The starting design was a 118-residue nanobody modelled against a cyanophage baseplate Pam3 plug gp18 domain-containing protein from Asaia.

Target sequence, possibly one domain of the protein: MTGIIPLTATPYQTLNIVLDGQNIRLDVQQRRTGVYLNVWLNDVQVVAGALALTDTYIVRAAYLGLPGDFAFIDLQGSDDPDYSGFGTRWFLFYSGA

Starting nanobody: QVQLQESGGGLVQPGGSLRLSCAASGSSISGDTVGWYRQVPGKERELVATIYENGLTNFADSARGRFTISRGNAKNTVYLQMNNLKPEDTAVYYCWSLDFGYEPTRTWGQGTQVTVSS

Co-folded model of the target and the binder:
């Protein structure tokens, strides 16, 4: 499946979602150096502190058991994401098999 | 690289309708996620409508029930049908496409002006 993960414009948030039949928890954190993601697959952490870069897959590691990957897409330019633009400029997409 | 050309904008009275077109060239967008967002001067851009590669759609609350998004038969054109237009729909409407492959690839067009005024 492909879809937008609905983020709010806040510096910290946690989402519990079902993607391709799997239980996914995402932490999305704004730090001074950028936006960072933590990902759990069925309650097992598979990604810790991945820096989000625009137009770049976050996980990049199919061997971790994830059915797909995430990417922030800047729909107004080519800058890396900032929490203030979630839902308006930077959109987090999930792209599955 | 895909190139996108918007058309169909113009001046329309409140309650009227317009159909925007987003025509792709250079490569196919039939497998892409495609959408529209709009820019009102002095305000943030709003994602209006999205059509995914499997045909599912999503709409902003401001557009739900009044707008529809579809692919043409050849699937290299995407349409935004806008009905019951209101003055607050006045904006530049941009088409964009997103192809997921080895790396995500996005493209957007130059925009088309929609003006809703009596």
């Amino acid at each position: 499946m492909t879809g937008i993960i609905p983020l709010t414009a806040t510096p910290y948030q946690t989402l519990n979602i079902v993607l391709d039949g799997q239980n996914i928890r995402l932490d999305v954190q704004q730090r001074r150096t950028g936006v960072y993601l933590n990902v759990w697959l069925n309650d097992v952490q598979v990604v810790a502190g991945a820096l989000a870069l625009t137009d770049t897959y976050i996980v990049r590691a199919a061997y971790l058991g994830l059915p797909g990957d995430f990417a922030f897409i800047d729909l107004q330019g080519s800058d890396d994401p900032d929490y203030s633009g979630f839902g308006t400029r930077w959109f987090l997409f999930y792209s599955g098999a | 690289q895909v190139q996108l050309q918007e058309s169909g904008g113009g001046l329309v009275q409140p309650g009227g309708s317009l159909r925007l077109s987003c025509a792709a060239s250079g490569s196919s967008i039939s497998g892409d996620t495609v959408g529209w967002y709009r820019q009102v001067p002095g305000k943030e851009r709003e994602l209006v409508a999205t059509i995914y590669e499997n045909g599912l759609t999503n709409f902003a609350d401001s557009a739900r029930g009044r707008f529809t998004i579809s692919r043409g038969n050849a699937k290299n054109t995407v349409y935004l049908q806008m009905n019951n237009l209101k003055p607050e729909d006045t904006a530049v409407y941009y088409c964009w496409s997103l192809d997921f492959g080895y790396e995500p690839t996005r493209t957007w067009g130059q925009g088309t002006q929609v003006t809703v005024s009596s």

The binder's CDR3 loop lay across the target's strands and neighbouring loops. Its Trp96, Leu98 and Phe100 covered a hydrophobic patch around target Ile73, Leu75 and Phe93, its Pro104 rested on the target loop from Asp55 to Tyr57, and its Arg106 formed a salt bridge with that same Asp55. Binder Tyr52 and Glu53, in CDR2, met the target's N-terminal strand, and several framework residues extended the interface. Numbering is sequential along each chain and follows no antibody scheme.

Every structure here, and every gain, loss or lack of change, is a computational estimate rather than a measurement. Each candidate was made from, and compared with, the best design so far, called the baseline.

## Candidate 1: Arg102

Mutating binder tyrosine 102 to arginine left predicted affinity about the same. The tyrosine, in CDR3, only grazed target Tyr57, and so did the arginine. With so little contact, trading a ring for a positive charge apparently mattered little.

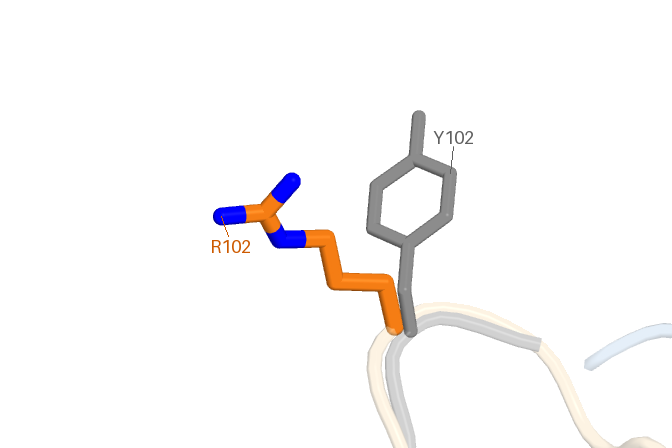
Tyrosine 102 to arginine, with the old side chain gray and the new one orange; target residues, blue in these close-ups, are too distant to appear here. The close-ups each come from a single predicted structure, whose polar contacts are dashed; the text goes by what most predictions agree on, which may be fewer bonds.

## Candidate 2: His102 and Tyr103

Tyrosine 102 to histidine, paired with glutamate 103 to tyrosine, gave far lower predicted affinity. The binder could not be placed reliably on the target. Its Glu103 had formed a salt bridge with target Arg60, which tyrosine cannot reproduce, but neither mutation was tested alone.

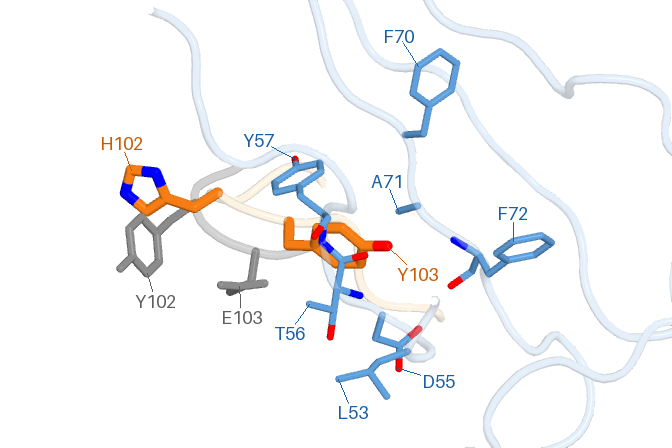
Tyrosine 102 to histidine and glutamate 103 to tyrosine, laid onto the baseline pose near target Asp55, Thr56 and Tyr57.

## Candidate 3: Phe98

Predicted affinity held steady when leucine 98 was mutated to phenylalanine. This CDR3 leucine had sat against target Ile73 and Phe93, whereas the larger ring met Ala71. The binder's framework also gained contacts with target Leu75 and Gln76, so gains and losses may have cancelled.

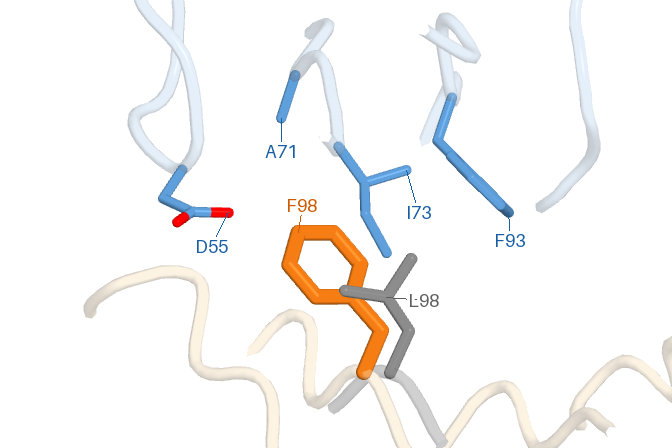
Leucine 98 to phenylalanine, with target Asp55, Ala71, Ile73 and Phe93.

## Candidate 4: Ile98

Leucine 98 to isoleucine was expected to enhance affinity, and this candidate became the baseline. Isoleucine kept the same target partners, Ile73 and Phe93, while binder Arg106 lost its packing against target Asp55. The contacts do not explain the gain, although a side chain that branches closer to the backbone may fit this hydrophobic patch more snugly.

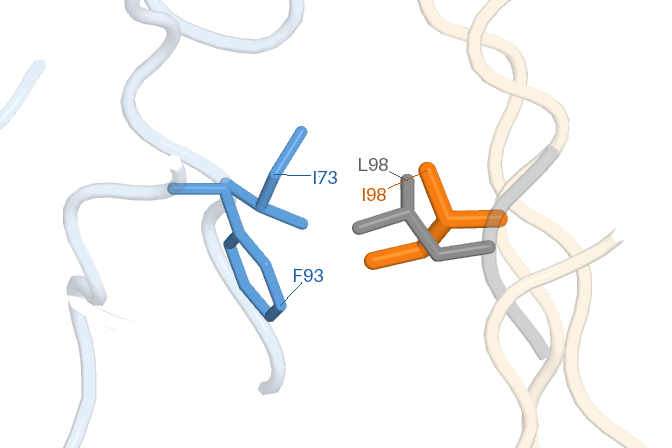
Leucine 98 to isoleucine, beside target Ile73 and Phe93.

## Candidate 5: Asp103

Shortening glutamate 103 to aspartate had little effect on predicted affinity. In the current baseline, the glutamate merely brushed target Asp55, Thr56 and Tyr57, and aspartate brushed only Tyr57. Binder Arg106 regained its packing on target Asp55, with no evident benefit.

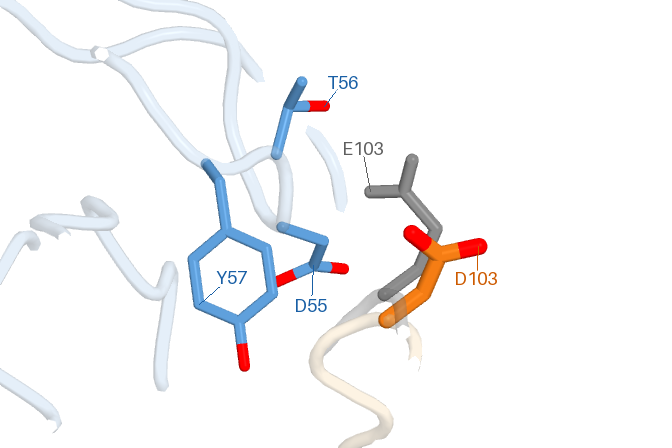
Glutamate 103 to aspartate, with target Asp55, Thr56 and Tyr57.

## Candidate 6: Asp104

With proline 104 mutated to aspartate, predicted affinity was far lower. Proline had nestled against target Asp55, Thr56 and Tyr57, and the mutant had no dependable pose. A negative charge beside target Asp55, in place of a nonpolar ring, is a plausible cause.

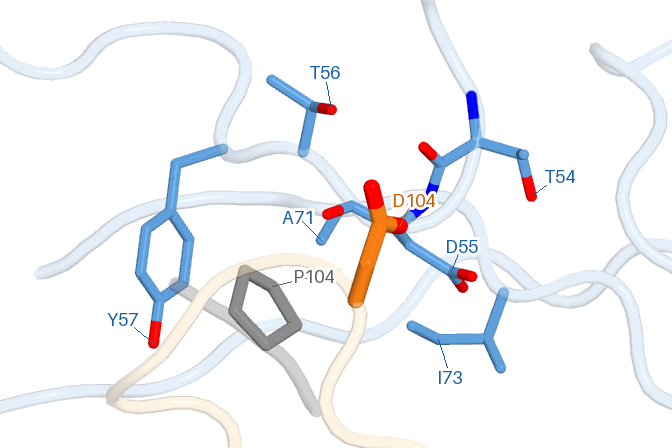
Proline 104 to aspartate, overlaid on the baseline pose near target Asp55, Tyr57 and Ile73.

## Candidate 7: Leu98 and Asn106

Returning isoleucine 98 to leucine while mutating arginine 106 to asparagine was expected to reduce affinity. Binder Arg106 had made a salt bridge to target Asp55 and hydrogen bonds to Ser78 and the backbone of Asp74 and Gly77. The shorter, neutral asparagine kept only a contact with target Ile73. Those losses may have hurt, but the leucine, though still against target Ile73 and Phe93, also undid an earlier gain.

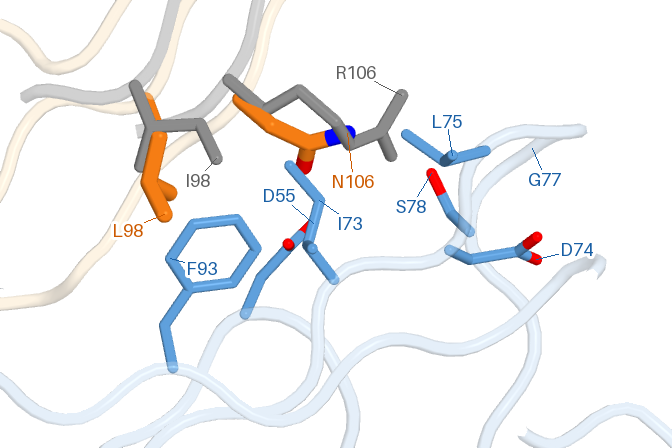
Isoleucine 98 to leucine and arginine 106 to asparagine, with target Asp55, Ile73, Asp74, Gly77 and Phe93.

## Candidate 8: Leu98 and His104

Isoleucine 98 to leucine together with proline 104 to histidine lowered predicted affinity sharply. No trustworthy pose emerged. Because the starting design had docked with Leu98, the histidine was the likely cause, its larger, polar ring perhaps fitting poorly against the target's Asp55 to Tyr57 loop.

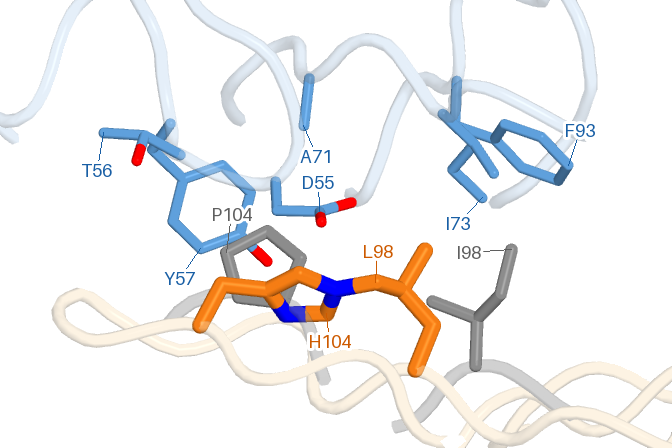
Isoleucine 98 to leucine and proline 104 to histidine, with target Asp55, Tyr57, Ile73 and Phe93.

## Candidate 9: Arg101 and Ala102

Glycine 101 to arginine and tyrosine 102 to alanine were, as a pair, neutral for predicted affinity. The glycine's backbone hydrogen bond to target Tyr57 disappeared, and arginine found no lasting partner. Alanine skimmed that same Tyr57, and binder Pro104 picked up target Ala71. This stretch of CDR3 seemed to bear little load.

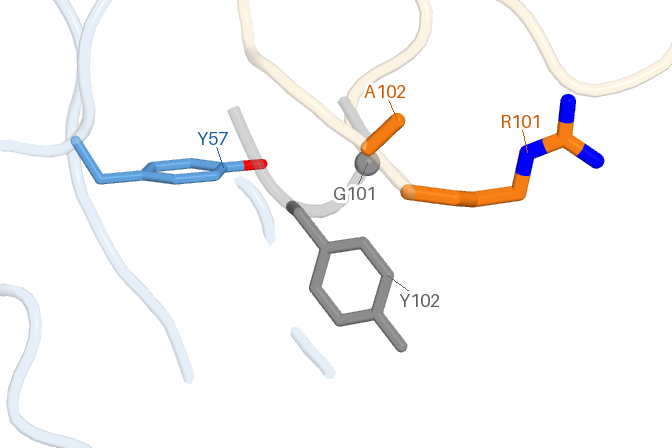
Glycine 101 to arginine and tyrosine 102 to alanine, near target Tyr57.

## Candidate 10: Lys100

Phenylalanine 100 to lysine was expected to reduce affinity greatly. This CDR3 residue had contacted target Thr2, Tyr57, Phe93 and Ser95, with a backbone hydrogen bond to Tyr57. The mutant could not be docked with confidence, probably because a flexible, charged chain is a poor substitute for a broad ring among aromatic neighbours.

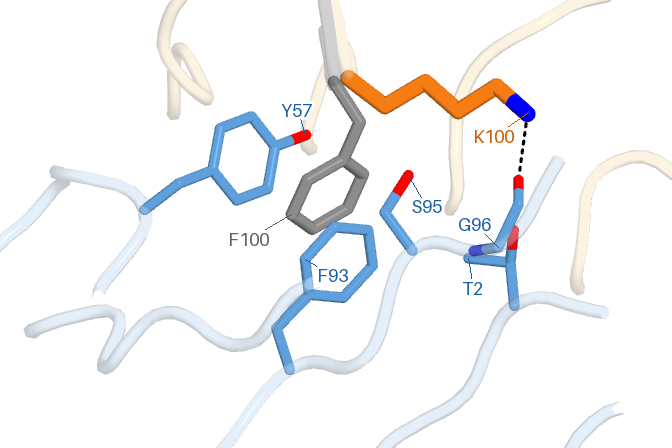
Phenylalanine 100 to lysine, with target Thr2, Tyr57, Phe93 and Ser95.

## Candidate 11: Leu102 and Ser104

Predicted affinity was lower after mutating tyrosine 102 to leucine and proline 104 to serine. Leucine made no consistent contact, and serine reduced proline's packing to a light touch on target Asp55. Binder Trp96, Ile98 and Phe100 lost some packing, while the framework and CDR2 gained some. The small, polar serine is the likelier cause, since position 102 had tolerated other changes, but it was not isolated.

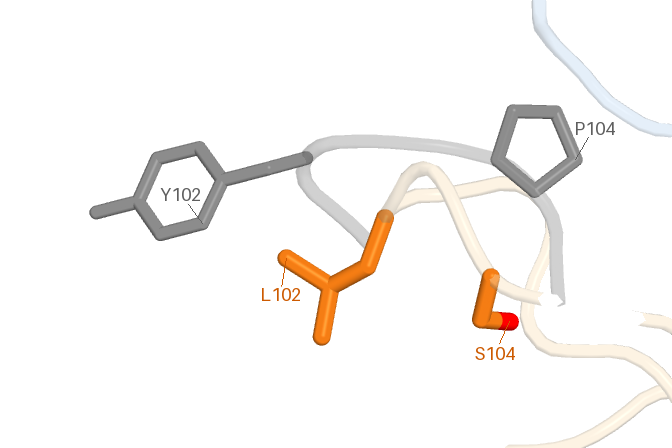
Tyrosine 102 to leucine and proline 104 to serine, with the old binder laid onto the new pose and no target residue near enough to draw.

## Candidate 12: Thr100 and Val104

Combining phenylalanine 100 to threonine with proline 104 to valine made predicted affinity far lower. Both original residues had leaned on target Tyr57, and no reliable pose remained. Losing the aromatic ring could have been enough, so this candidate says little about valine itself.

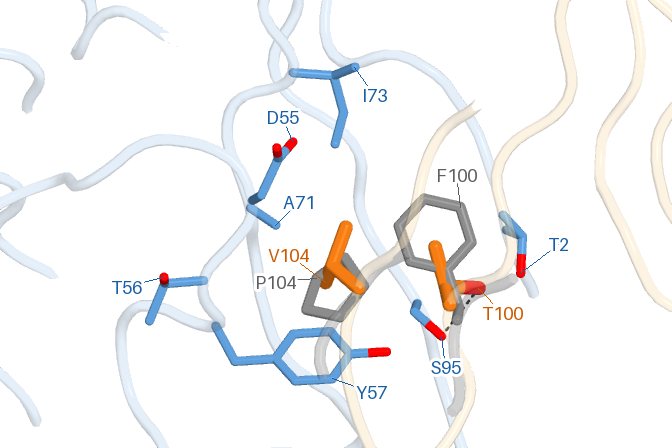
Phenylalanine 100 to threonine and proline 104 to valine, with target Thr2, Asp55, Tyr57 and Ile73.

## Candidate 13: Glu104

A large drop in predicted affinity followed the mutation of proline 104 to glutamate. As with aspartate, the binder had no convincing placement. A longer side chain apparently did not solve the problem of putting an acid where proline had packed against target Asp55.

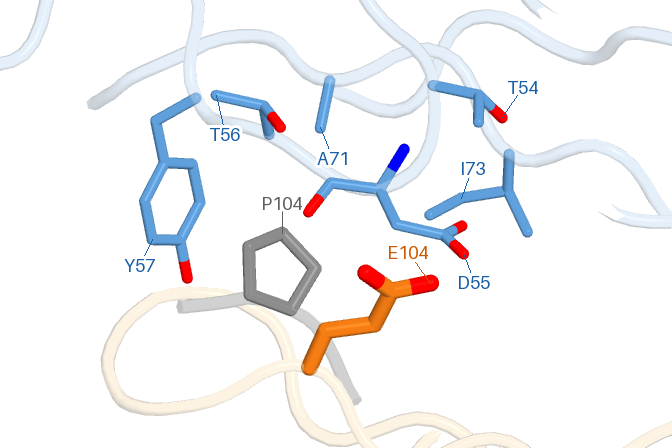
Proline 104 to glutamate, laid onto the baseline pose near target Asp55, Thr56 and Tyr57.

## Candidate 14: Lys52

Mutating tyrosine 52 to lysine, in CDR2, gave much lower predicted affinity. The tyrosine had lain over target Thr2 and Gly3 and hydrogen-bonded to the backbone of Ile4. With lysine the pose was uncertain. Glycine leaves a strand's backbone exposed, and a flat ring probably covers that surface better than a charged chain.

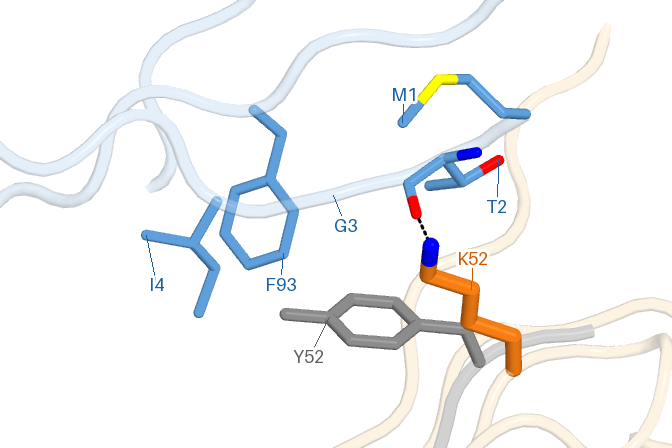
Tyrosine 52 to lysine, with target Thr2, Gly3, Ile4 and Phe93.

## Candidate 15: Ile104 and Lys106

Proline 104 to isoleucine, together with arginine 106 to lysine, was expected to enhance affinity greatly, and both mutations joined Ile98 in the baseline. Isoleucine kept proline's contacts with target Asp55, Thr56 and Tyr57 and also reached Ile73, as binder Phe100 now did.

Lysine packed against target Asp55 and preserved both the salt bridge and the hydrogen bonds to the backbone of Asp74 and Gly77. It gave up arginine's packing on target Ile73 and Asp74 and the bond to Ser78. The pair may have built a fuller hydrophobic cluster while keeping the charged anchor, though neither mutation can be credited alone.

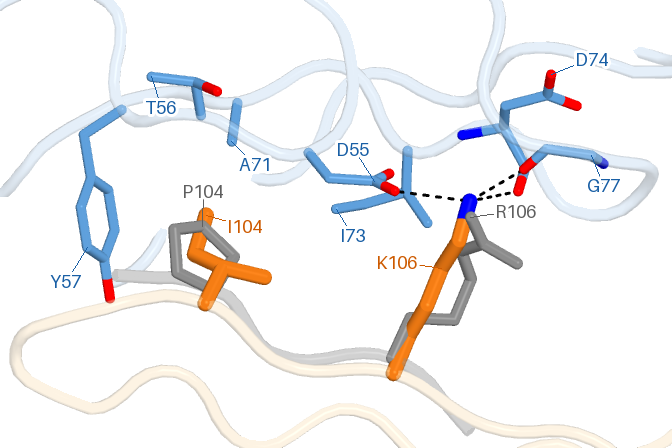
Proline 104 to isoleucine and arginine 106 to lysine, with target Asp55, Tyr57, Ile73, Asp74 and Gly77.

## Candidate 16: Lys104

Predicted affinity fell steeply when isoleucine 104 was mutated to lysine. No dependable pose was found, even though target Asp55 offered an opposite charge nearby. This suggests that nonpolar packing against target Tyr57 and Ile73 mattered more here than charge pairing.

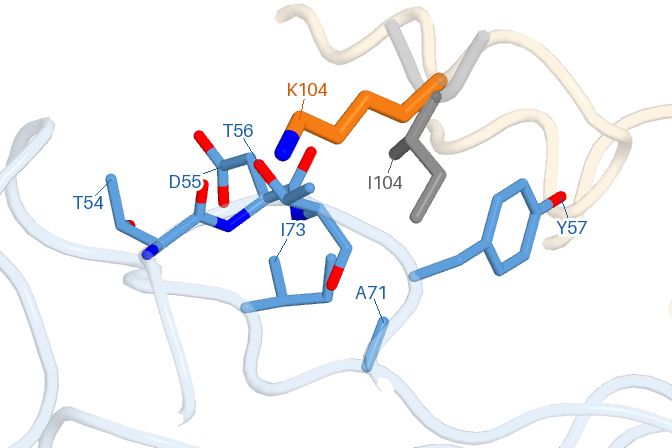
Isoleucine 104 to lysine, overlaid on the baseline pose near target Asp55, Tyr57 and Ile73.

## Candidate 17: Asn100

Phenylalanine 100 to asparagine left predicted affinity far lower. The small amide only grazed target Thr2 and Phe93, losing the contacts with Tyr57, Ile73 and Ser95. The binder shifted, with its Leu47 moving from target Phe91 to Thr88 and its Tyr52 leaving target Thr2. The ring therefore seemed to help hold the whole pose in place.

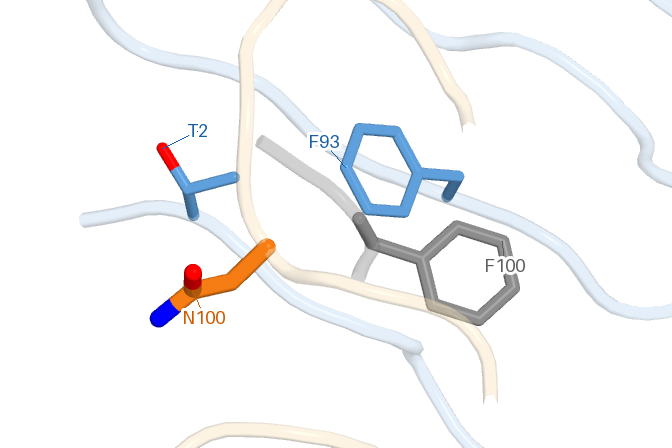
Phenylalanine 100 to asparagine, with the old binder laid onto the new pose beside target Thr2 and Phe93.

## Candidate 18: Asn102

Mutating tyrosine 102 to asparagine made no appreciable difference to predicted affinity, and the baseline stood. Both residues made only glancing contact with target Tyr57, consistent with a position at the edge of the interface.

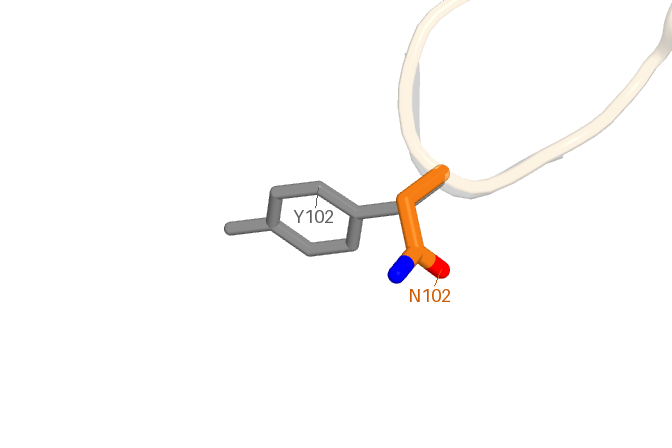
Tyrosine 102 to asparagine, with no target residue close enough to draw.

## The final design and what the target favors

The best design was candidate 15, carrying leucine 98 to isoleucine, proline 104 to isoleucine and arginine 106 to lysine. Its predicted affinity was far higher than the starting design's, and its interface was modelled with moderate confidence.

Final nanobody: QVQLQESGGGLVQPGGSLRLSCAASGSSISGDTVGWYRQVPGKERELVATIYENGLTNFADSARGRFTISRGNAKNTVYLQMNNLKPEDTAVYYCWSIDFGYEITKTWGQGTQVTVSS

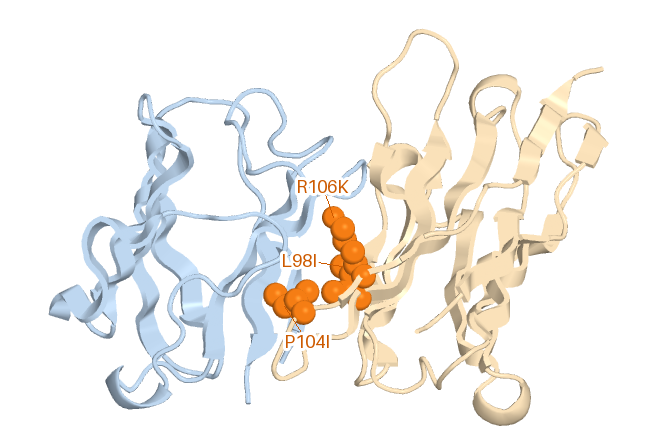
The final complex, with the target pale blue, the binder pale orange and the side chains that differ from the start as orange spheres.

The predictions favor a binder that covers target Tyr57, Ile73 and Phe93 with nonpolar CDR3 side chains: isoleucine at 98, phenylalanine at 100 and isoleucine at 104. Beside that cluster, they favor a long, positive side chain at binder position 106, able to reach target Asp55 and the backbone of Asp74 and Gly77. Lysine did best there, in combination with Ile104. In CDR2, they favor keeping Tyr52 over the target's N-terminal strand.

The changes to avoid are charged or polar replacements at binder positions 100 and 104, and lysine at 52, since every candidate carrying one had lower predicted affinity. Positions 101 to 103 were more forgiving but offered no gain, and even there the pairing of His102 with Tyr103 was strongly disfavored.